The target was a glycolipid-binding domain-containing protein from Alphaproteobacteria, and the sequence used may represent a single domain of it.

Target sequence: MSDPSADREIMWRRVMDDLSFELARLSRPAAGPALSGVVLVAEGGAPLRMDYRVHCDEAWRTRSVDVAQTYQGRRRALGLTHDGDGTWLVDGKPVPTLAGCTDVDLGISPSTNALPVNRLRLGVGESQVIRAAWVRFPCLEIVAAEQSYERVAAMQYRYRSLTSGFEALIDVDDDGLPTDYAGIWRRLAEGMASG

Its binding site was made mostly of strands and loops, against which lay two helices and a connecting loop of a 93-residue minibinder.

Starting binder sequence: MSKRELRRRLLRRLRENIRLAKDAVKAGFIDPDTYADYLLSIIRGTKRKLRANGVLSREARRLVRRLERYVEENKDGIIDNEVLMDMVDEVLN

Computed backbone of the complex, before any changes:
Amino acid sequence: MSDPSADREIMWRRVMDDLSFELARLSRPAAGPALSGVVLVAEGGAPLRMDYRVHCDEAWRTRSVDVAQTYQGRRRALGLTHDGDGTWLVDGKPVPTLAGCTDVDLGISPSTNALPVNRLRLGVGESQVIRAAWVRFPCLEIVAAEQSYERVAAMQYRYRSLTSGFEALIDVDDDGLPTDYAGIWRRLAEGMASG
Amino acid sequence: MSKRELRRRLLRRLRENIRLAKDAVKAGFIDPDTYADYLLSIIRGTKRKLRANGVLSREARRLVRRLERYVEENKDGIIDNEVLMDMVDEVLN
């Protein structure tokens, strides 16, 4: 049984034979939950490393995101900040096309789906449309994405992209972190870490 | 396990990797701009496994060349994963 006051460490693997993984850490500082990690994936058959840190307010609204990517011999980084009212800055510059987004979605990571799962506080059978700041990899372009989350069982959500029509079942744990994302990412290991 | 059984197991795994790769692209976990290169990497990875295990038959080698050709010919357009999976199924049946 996990200690809710301690940081958690979680590892997922992507189920394809490319040996892609994420190691993430969930912490709960006073200002709000924080999610950080490293993603190692085969992108086009080439290794990509992505390091990230997401800080939220007490309501699980995304307030800052830092991303560093190493891919094909190049390191790129970006930072997002969000004022909590739908105004986003990317590397200090306003990005009006992200207006109204509440959550970041790091496209190669299964971990950030926990953000709306926790923020929405859906009852079983309830659904809600959200607007996410979707970070694409390896290009690091950020687009607003309309998505829906439906809680179909106590520990299971149906995710739907409203732009592409893609739909997935996401199994989650008590912290809203995926245990299985559509059979593509699976929980591999978990544990407690010293704060 | 016999050589035939091992070859079939590796080819069934290739088929499954092709199916999962499409799901991963749809989910946004694999970028569509690198998808053709990703498919080529898993096809070539399967060829290496077949060779390393001594089960790269003439038929399996022809299959790999057909899969690679299809991906190369369609890399700037739409890659239909059902076509790829059907090619594998022809060898498995």

The site combined nonpolar and aromatic target residues, including Val15, Met16, Ile108, Phe166, Tyr181, Ile184 and Trp185, with charged ones, including Arg14, Asp17, Asp18 and Glu43. Mutations were made only in the binder, and each variant was built on the best design so far and compared with it. All structures, and all judgments of stronger or weaker binding, came from computation rather than measurement.

## Variant 1: Asp31His

Asp31, in the binder's loop, formed a salt bridge with target Arg136, touched Pro138 and hydrogen-bonded through its backbone to Glu43, despite their like charges. Asp31His was predicted to weaken binding. Histidine lay against target Phe137, Pro138 and Cys139 but made neither polar interaction, and the added packing apparently did not compensate.

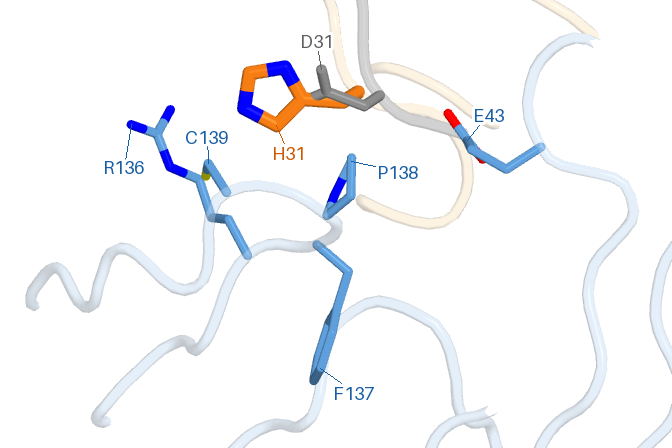
Asp31His near target Glu43, Arg136 and Pro138, with the old side chain in gray, the new one in orange and target residues in blue. In every panel, a dashed line is a polar contact in that particular model; a bond that most other predictions lack is treated as absent in the text.

## Variant 2: Ala27His

Ala27, in the binder's first helix, rested on target Phe166. Ala27His was computed to be strongly unfavorable, and the binder could no longer be placed reliably. The space beside the aromatic ring probably suited a methyl group but could not hold an imidazole.

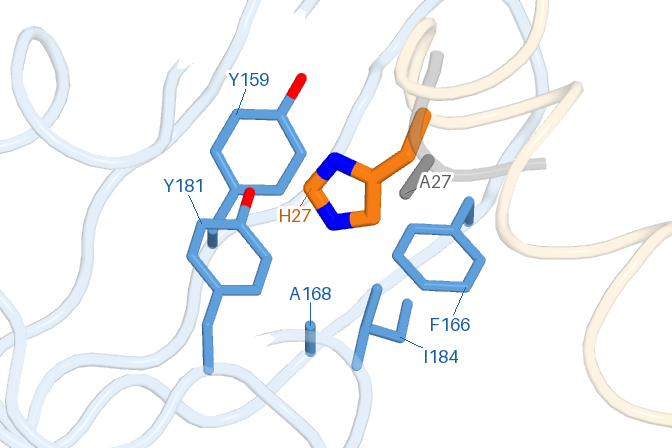
Ala27His among target Phe166, Tyr181 and Ile184.

## Variant 3: Thr34Tyr

The binder's loop residue Thr34 hydrogen-bonded to target Glu43. With Thr34Tyr, the modelled interface deteriorated. Tyrosine touched target Pro138 but lost the hydrogen bond, presumably because its hydroxyl lay too far from the backbone to take the place of threonine's.

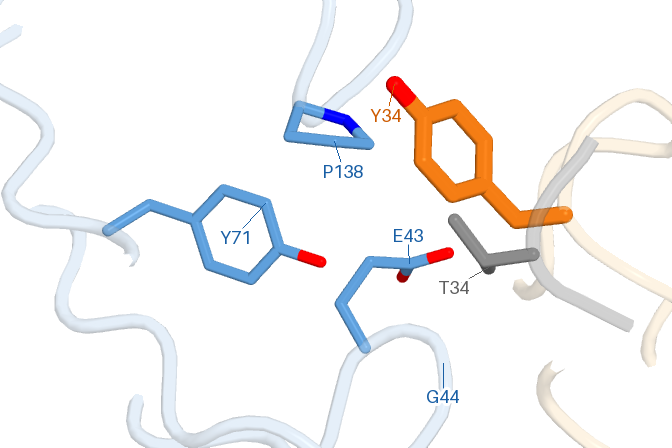
Thr34Tyr beside target Glu43, Tyr71 and Pro138.

## Variant 4: Leu20Tyr/Asp23Ser

In the binder's first helix, Leu20 contacted target Val15 and Met16, while Asp23 lay against target Ile184. Leu20Tyr/Asp23Ser was expected to hurt binding greatly, and no dependable bound structure emerged. Tyrosine may have crowded the surface, or serine may have been too short to reach it, but the two effects could not be separated.

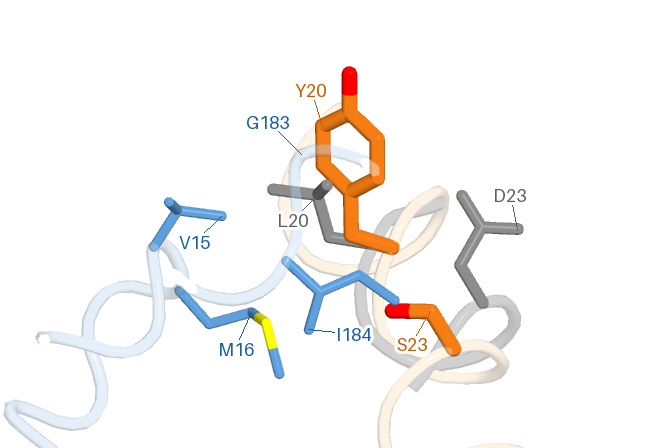
Leu20Tyr/Asp23Ser laid onto the earlier design's pose, near target Val15, Met16 and Ile184.

## Variant 5: Tyr38Thr

Tyr38, in the binder's second helix, hydrogen-bonded to target Asp18 and pressed against Asp18 and Gly44. Tyr38Thr was predicted to strengthen binding. Threonine hydrogen-bonded to the backbone of target Gly44, and binder Ile42 came into contact with target Met16. The smaller side chain may have let the helix settle closer. This variant became the best design so far.

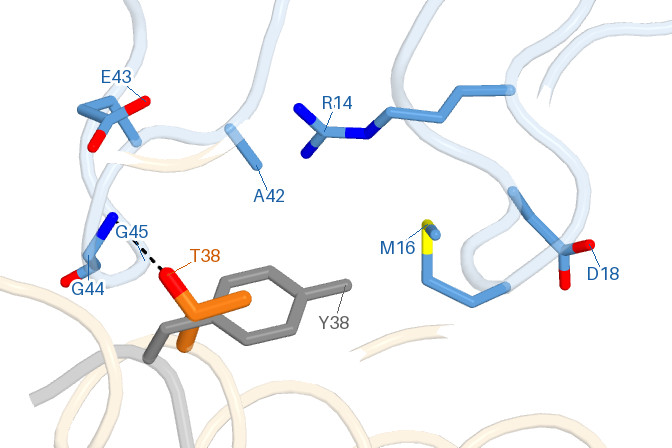
Tyr38Thr with target Met16, Asp18 and Gly44.

## Variant 6: Asn17Thr

In the updated design, Asn17 of the binder's first helix touched target Met16 and hydrogen-bonded to its backbone. Asn17Thr was computed to be unfavorable. Threonine kept both interactions, while target Met16 gained contact with binder Ala21 and lost it with Ile42. A shift in packing may have been responsible, but the contacts gave no clear explanation.

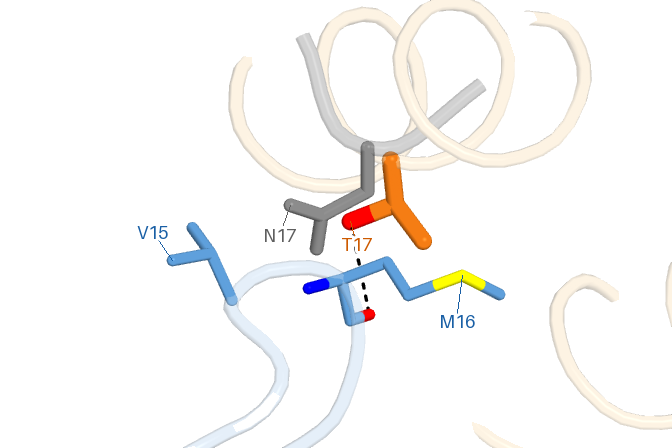
Asn17Thr next to target Val15 and Met16.

## Variant 7: Lys26Met/Thr34Asn

Lys26, in the binder's first helix, lay on target Phe166, and Thr34 still hydrogen-bonded to target Glu43. The modelled interface improved with Lys26Met/Thr34Asn. Methionine stayed on Phe166, while asparagine kept the hydrogen bond and added packing against target Glu43 and Gly44. Binder Ala24 also reached target Met16, although Thr38 lost its hydrogen bond.

An uncharged chain plausibly suited the aromatic ring, and an amide may have fitted the target's surface more closely, but neither mutation was tested alone. Both were carried forward with Tyr38Thr.

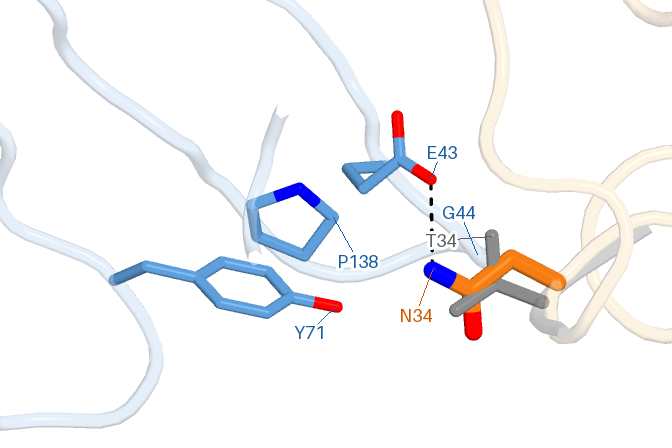
Thr34Asn beside target Glu43 and Gly44.

## Variant 8: Leu20Phe/Lys49His

Binder Leu20 now contacted target Val15, Met16 and Ile184, and Lys49, in the second helix, formed a salt bridge with target Asp18. Leu20Phe/Lys49His was predicted to weaken binding sharply. Phenylalanine touched target Met16 and Gly183 but left Val15 and Ile184, and histidine found no lasting partner. A poorly fitting ring, the missing charge pair or both could have accounted for the result.

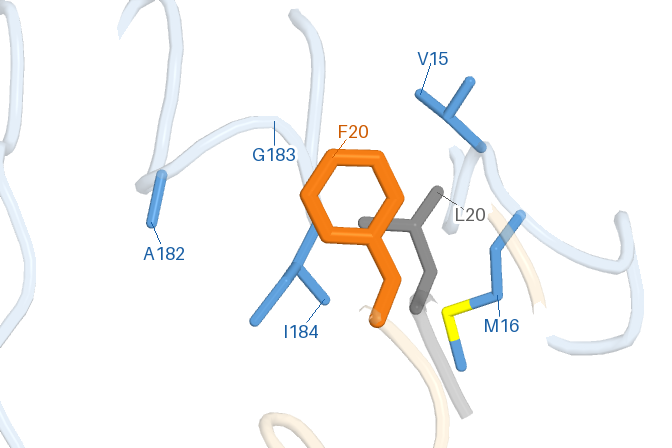
Leu20Phe among target Val15, Met16, Gly183 and Ile184.

## Variant 9: Asp31Trp/Ser41Tyr

Binder Asp31 retained its backbone hydrogen bond to target Glu43 and its contact with Pro138, whereas Ser41, in the second helix, only grazed target Gly45. Asp31Trp/Ser41Tyr was computed to be highly unfavorable. Tryptophan kept the backbone bond and spread over target Arg136, Pro138 and Cys139, and tyrosine reached target Leu19. Meanwhile, binder Asn17 switched from target Met16 to Asp17, and binder Ile30 left target Arg14. The added bulk seemed to have displaced existing contacts.

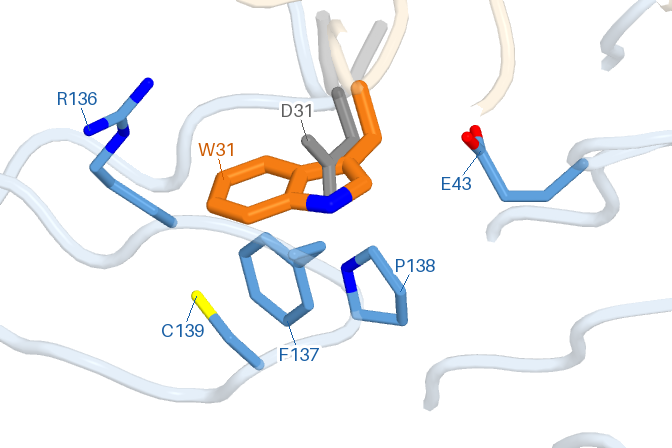
Asp31Trp near target Glu43, Arg136, Pro138 and Cys139.

## Variant 10: Asn34Ser/Lys49Glu

Binder Asn34 hydrogen-bonded to target Glu43 and nestled against Glu43 and Gly44, while binder Lys49 paired with target Asp18. Asn34Ser/Lys49Glu was expected to hurt binding. Serine preserved the hydrogen bond without the packing, and glutamate made no persistent contact, as was reasonable for an acid facing an acidic loop. Either loss could have mattered.

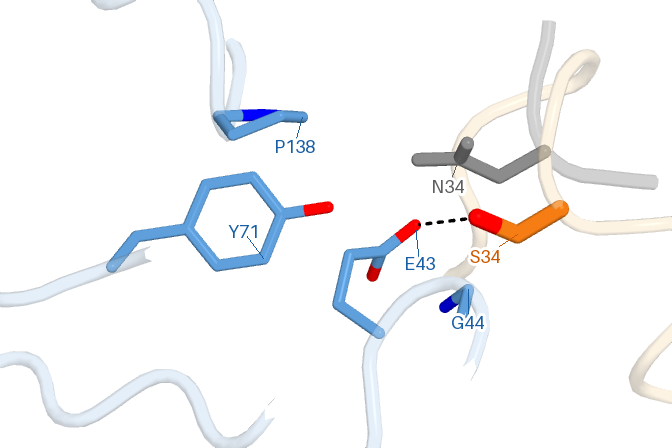
Asn34Ser with target Glu43 and Gly44.

## Variant 11: Leu20Ser

Leu20Ser shortened the binder side chain that spanned target Val15, Met16 and Ile184. The modelled interface deteriorated severely. Serine reached only Met16, and binder Ala24 lost its own contact with that residue. As a single mutation, this gave direct evidence for the importance of position 20, where leucine probably covered a hydrophobic patch that a small polar group could not.

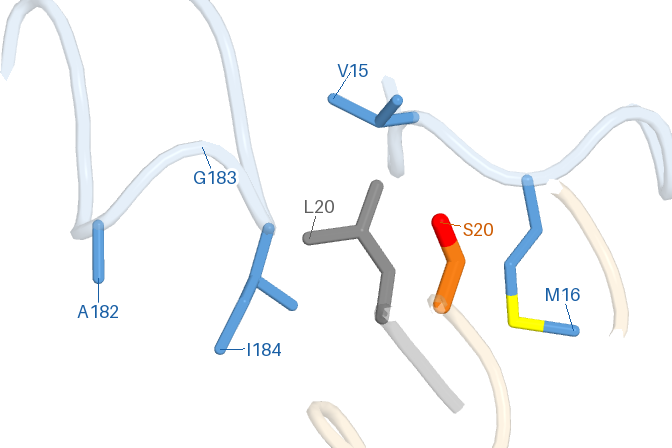
Leu20Ser facing target Val15, Met16 and Ile184.

## Variant 12: Met26Lys/Ile30Arg

Binder Met26 rested on target Phe166, and the loop residue Ile30 lay against target Arg14 and Met16. Met26Lys/Ile30Arg was predicted to weaken binding greatly, leaving the binder's position uncertain. Because earlier designs had accommodated Lys26, the likelier cause was Arg30, which would have brought a positive charge close to target Arg14. The paired mutations could not establish this.

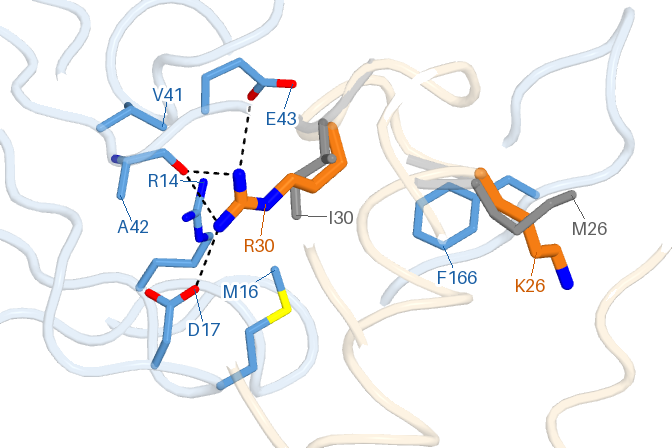
Met26Lys/Ile30Arg with target Arg14, Met16 and Phe166.

## Variant 13: Leu20Met/Phe29Trp

Phe29, in the binder's loop, sat among target Ile108, Ser109, Pro110, Tyr181, Ile184 and Trp185, while binder Leu20 covered target Val15, Met16 and Ile184. Leu20Met/Phe29Trp was computed to be very unfavorable. Methionine kept leucine's partners, but tryptophan lost Ser109 and Pro110. Binder Asp23 also left target Ile184, and binder Arg13 approached the target's own Arg13. The larger ring may have seated poorly in the pocket, although a cost from the flexible methionine could not be excluded.

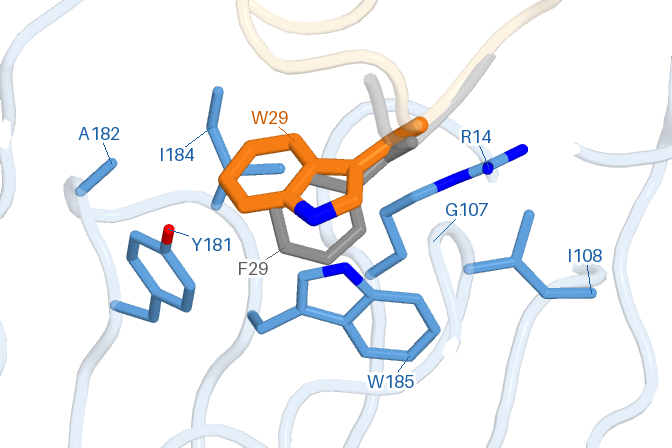
Phe29Trp among target Ile108, Tyr181, Ile184 and Trp185.

## Variant 14: Asp31Thr

Binder Asp31 touched target Pro138 and bonded through its backbone to Glu43, with the two acidic groups close together. Asp31Thr was expected to hurt binding. Threonine removed the like-charge pairing and hydrogen-bonded to Glu43, but the backbone bond and Pro138 contact disappeared, and binder Asn34 and Asp37 drew away from target Gly44. Aspartate perhaps supported a loop shape whose benefit outweighed the repulsion.

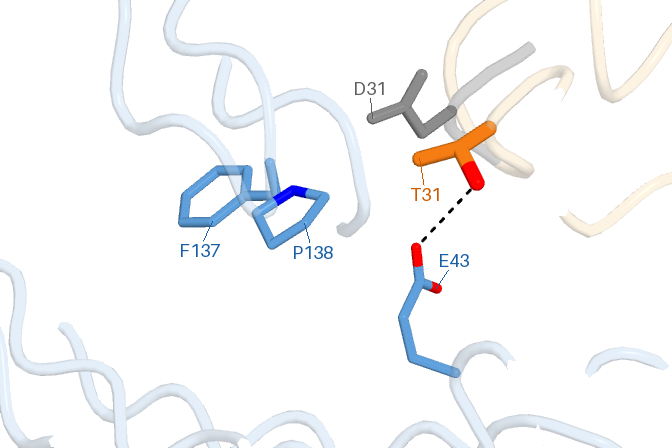
Asp31Thr near target Glu43, Phe137 and Pro138.

## Variant 15: Ala24Leu/Thr38Ser

Ala24, in the binder's first helix, touched target Met16, and binder Thr38 lightly brushed target Met16 and Gly44. With Ala24Leu/Thr38Ser, the modelled interface deteriorated greatly. Leucine reached target Arg14, Met16 and Ile184, and serine hydrogen-bonded to the Gly44 backbone. However, binder Asp23 and Ile30 lost their respective contacts with target Ile184 and Arg14. Leucine may have crowded out its neighbors, though its effect was not isolated.

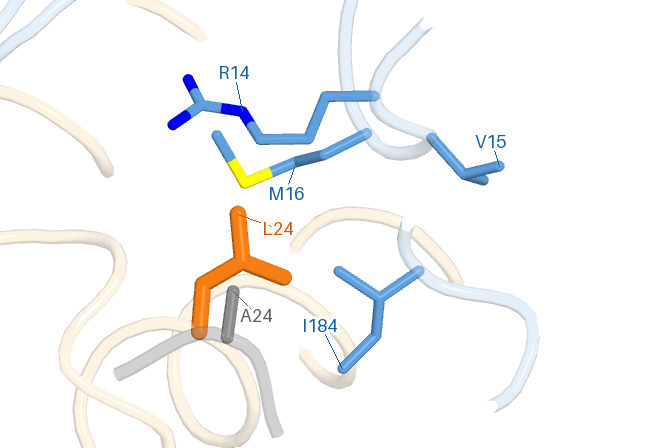
Ala24Leu beside target Arg14, Met16 and Ile184.

## Variant 16: Ile30Glu/Ile42Leu

Binder Ile30 and Ile42 both contacted target Met16, and Ile30 also touched target Arg14. Ile30Glu/Ile42Leu was predicted to weaken binding severely. Leucine maintained the contact with Met16, whereas glutamate lost isoleucine's packing and lay near the like-charged target Glu43. Target Met16 also lost its hydrogen bond to binder Asn17 and its contact with Ala24. These changes suggested, without proving, that the charge at position 30 was the main problem.

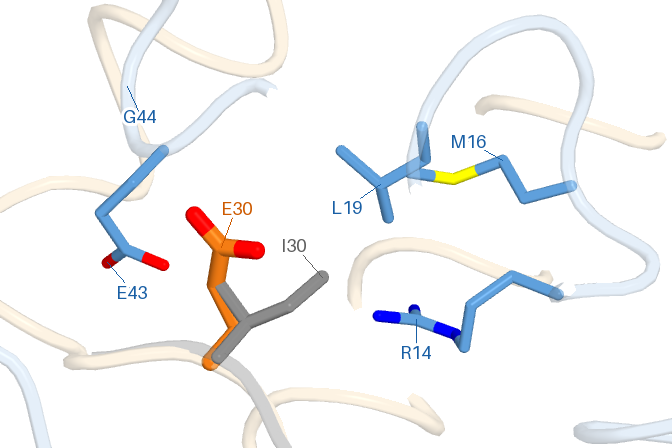
Ile30Glu near target Arg14, Met16 and Glu43.

## Variant 17: Ala24Pro

Ala24Pro replaced the binder's small helical residue that lay against target Met16. It was computed to be strongly unfavorable, and no trustworthy arrangement of the complex was found. Proline lacks the backbone amide hydrogen needed within a helix, so it probably distorted the segment carrying binder Leu20, Met26 and Ala27.

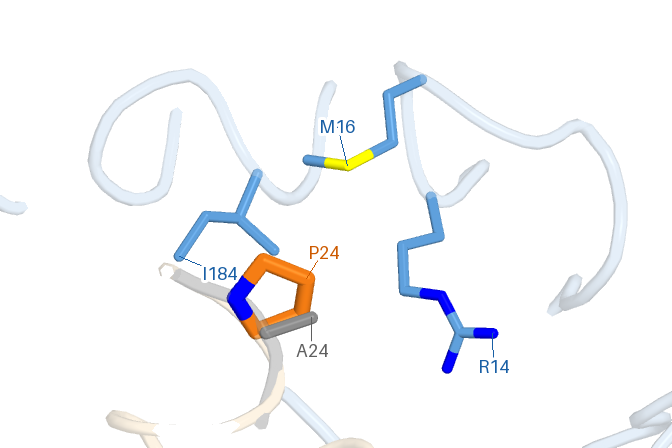
Ala24Pro with target Arg14, Met16 and Ile184.

## Variant 18: Ile30Met/Lys49Arg

Binder Ile30 lay against target Arg14 and Met16, and binder Lys49 formed its salt bridge with target Asp18. Ile30Met/Lys49Arg was expected to hurt binding. Arginine preserved the salt bridge, while methionine kept Met16 but lost Arg14. Branched isoleucine may have filled this space better, although arginine could also have contributed.

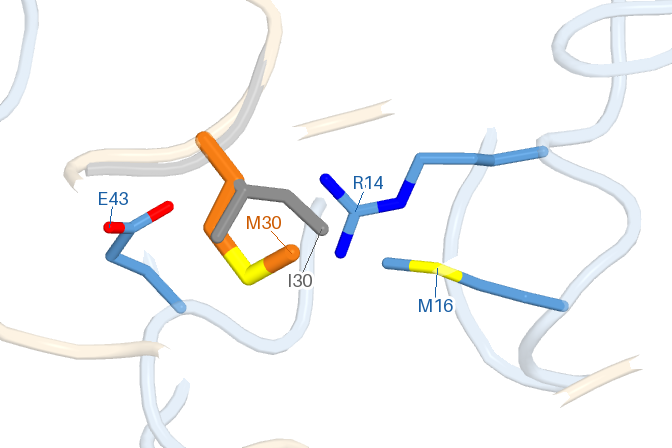
Ile30Met beside target Arg14, Met16 and Glu43.

## The resulting design and its interface

The best design overall was variant 7, which carried Lys26Met/Thr34Asn/Tyr38Thr. It was predicted to bind far better than the starting design, and its interface was modelled with confidence.

Final binder sequence: MSKRELRRRLLRRLRENIRLAKDAVMAGFIDPDNYADTLLSIIRGTKRKLRANGVLSREARRLVRRLERYVEENKDGIIDNEVLMDMVDEVLN

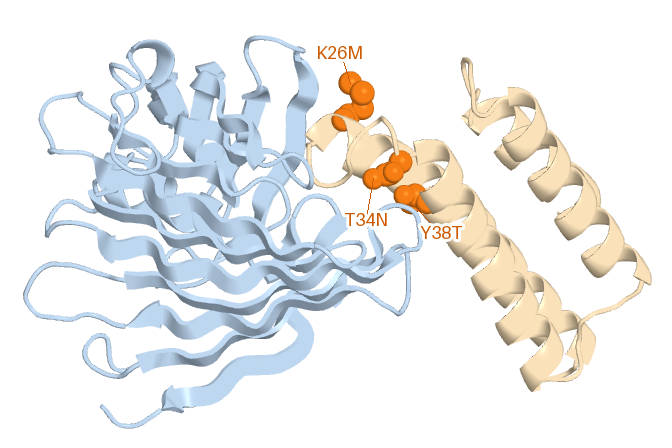
The whole final complex, with the target in pale blue, the binder in pale orange and side chains that differ from the start as orange spheres.

The predictions favored a closely fitted nonpolar center. Binder Phe29 occupied the pocket around target Ile108, Tyr181, Ile184 and Trp185, while binder Leu20, Ala24, Ile30 and Ile42 surrounded target Met16, and binder Met26 and Ala27 covered target Phe166. Branched aliphatic side chains were preferred at positions 20 and 30, and alanine at 24 and 27.

Around this center, the predictions favored compact polar residues in the binder: Asn17 for the backbone of target Met16, Asp31 and Asn34 for target Glu43, and threonine over tyrosine at 38, near target Gly44. Binder Lys49 supplied a positive partner for target Asp18. The preferences at 26, 29, 30, 42 and 49, and for asparagine at 34, rested on paired mutations and were less certain.

The models argued against bulk at 24 or 27, proline within the first helix, a ring or a small polar residue at 20, a larger ring at 29, charge at 30, replacement of Asp31 and loss of the positive charge at 49. Larger side chains often found new contacts while disturbing existing ones, so the predictions favored matching the available space over reaching for more of the target.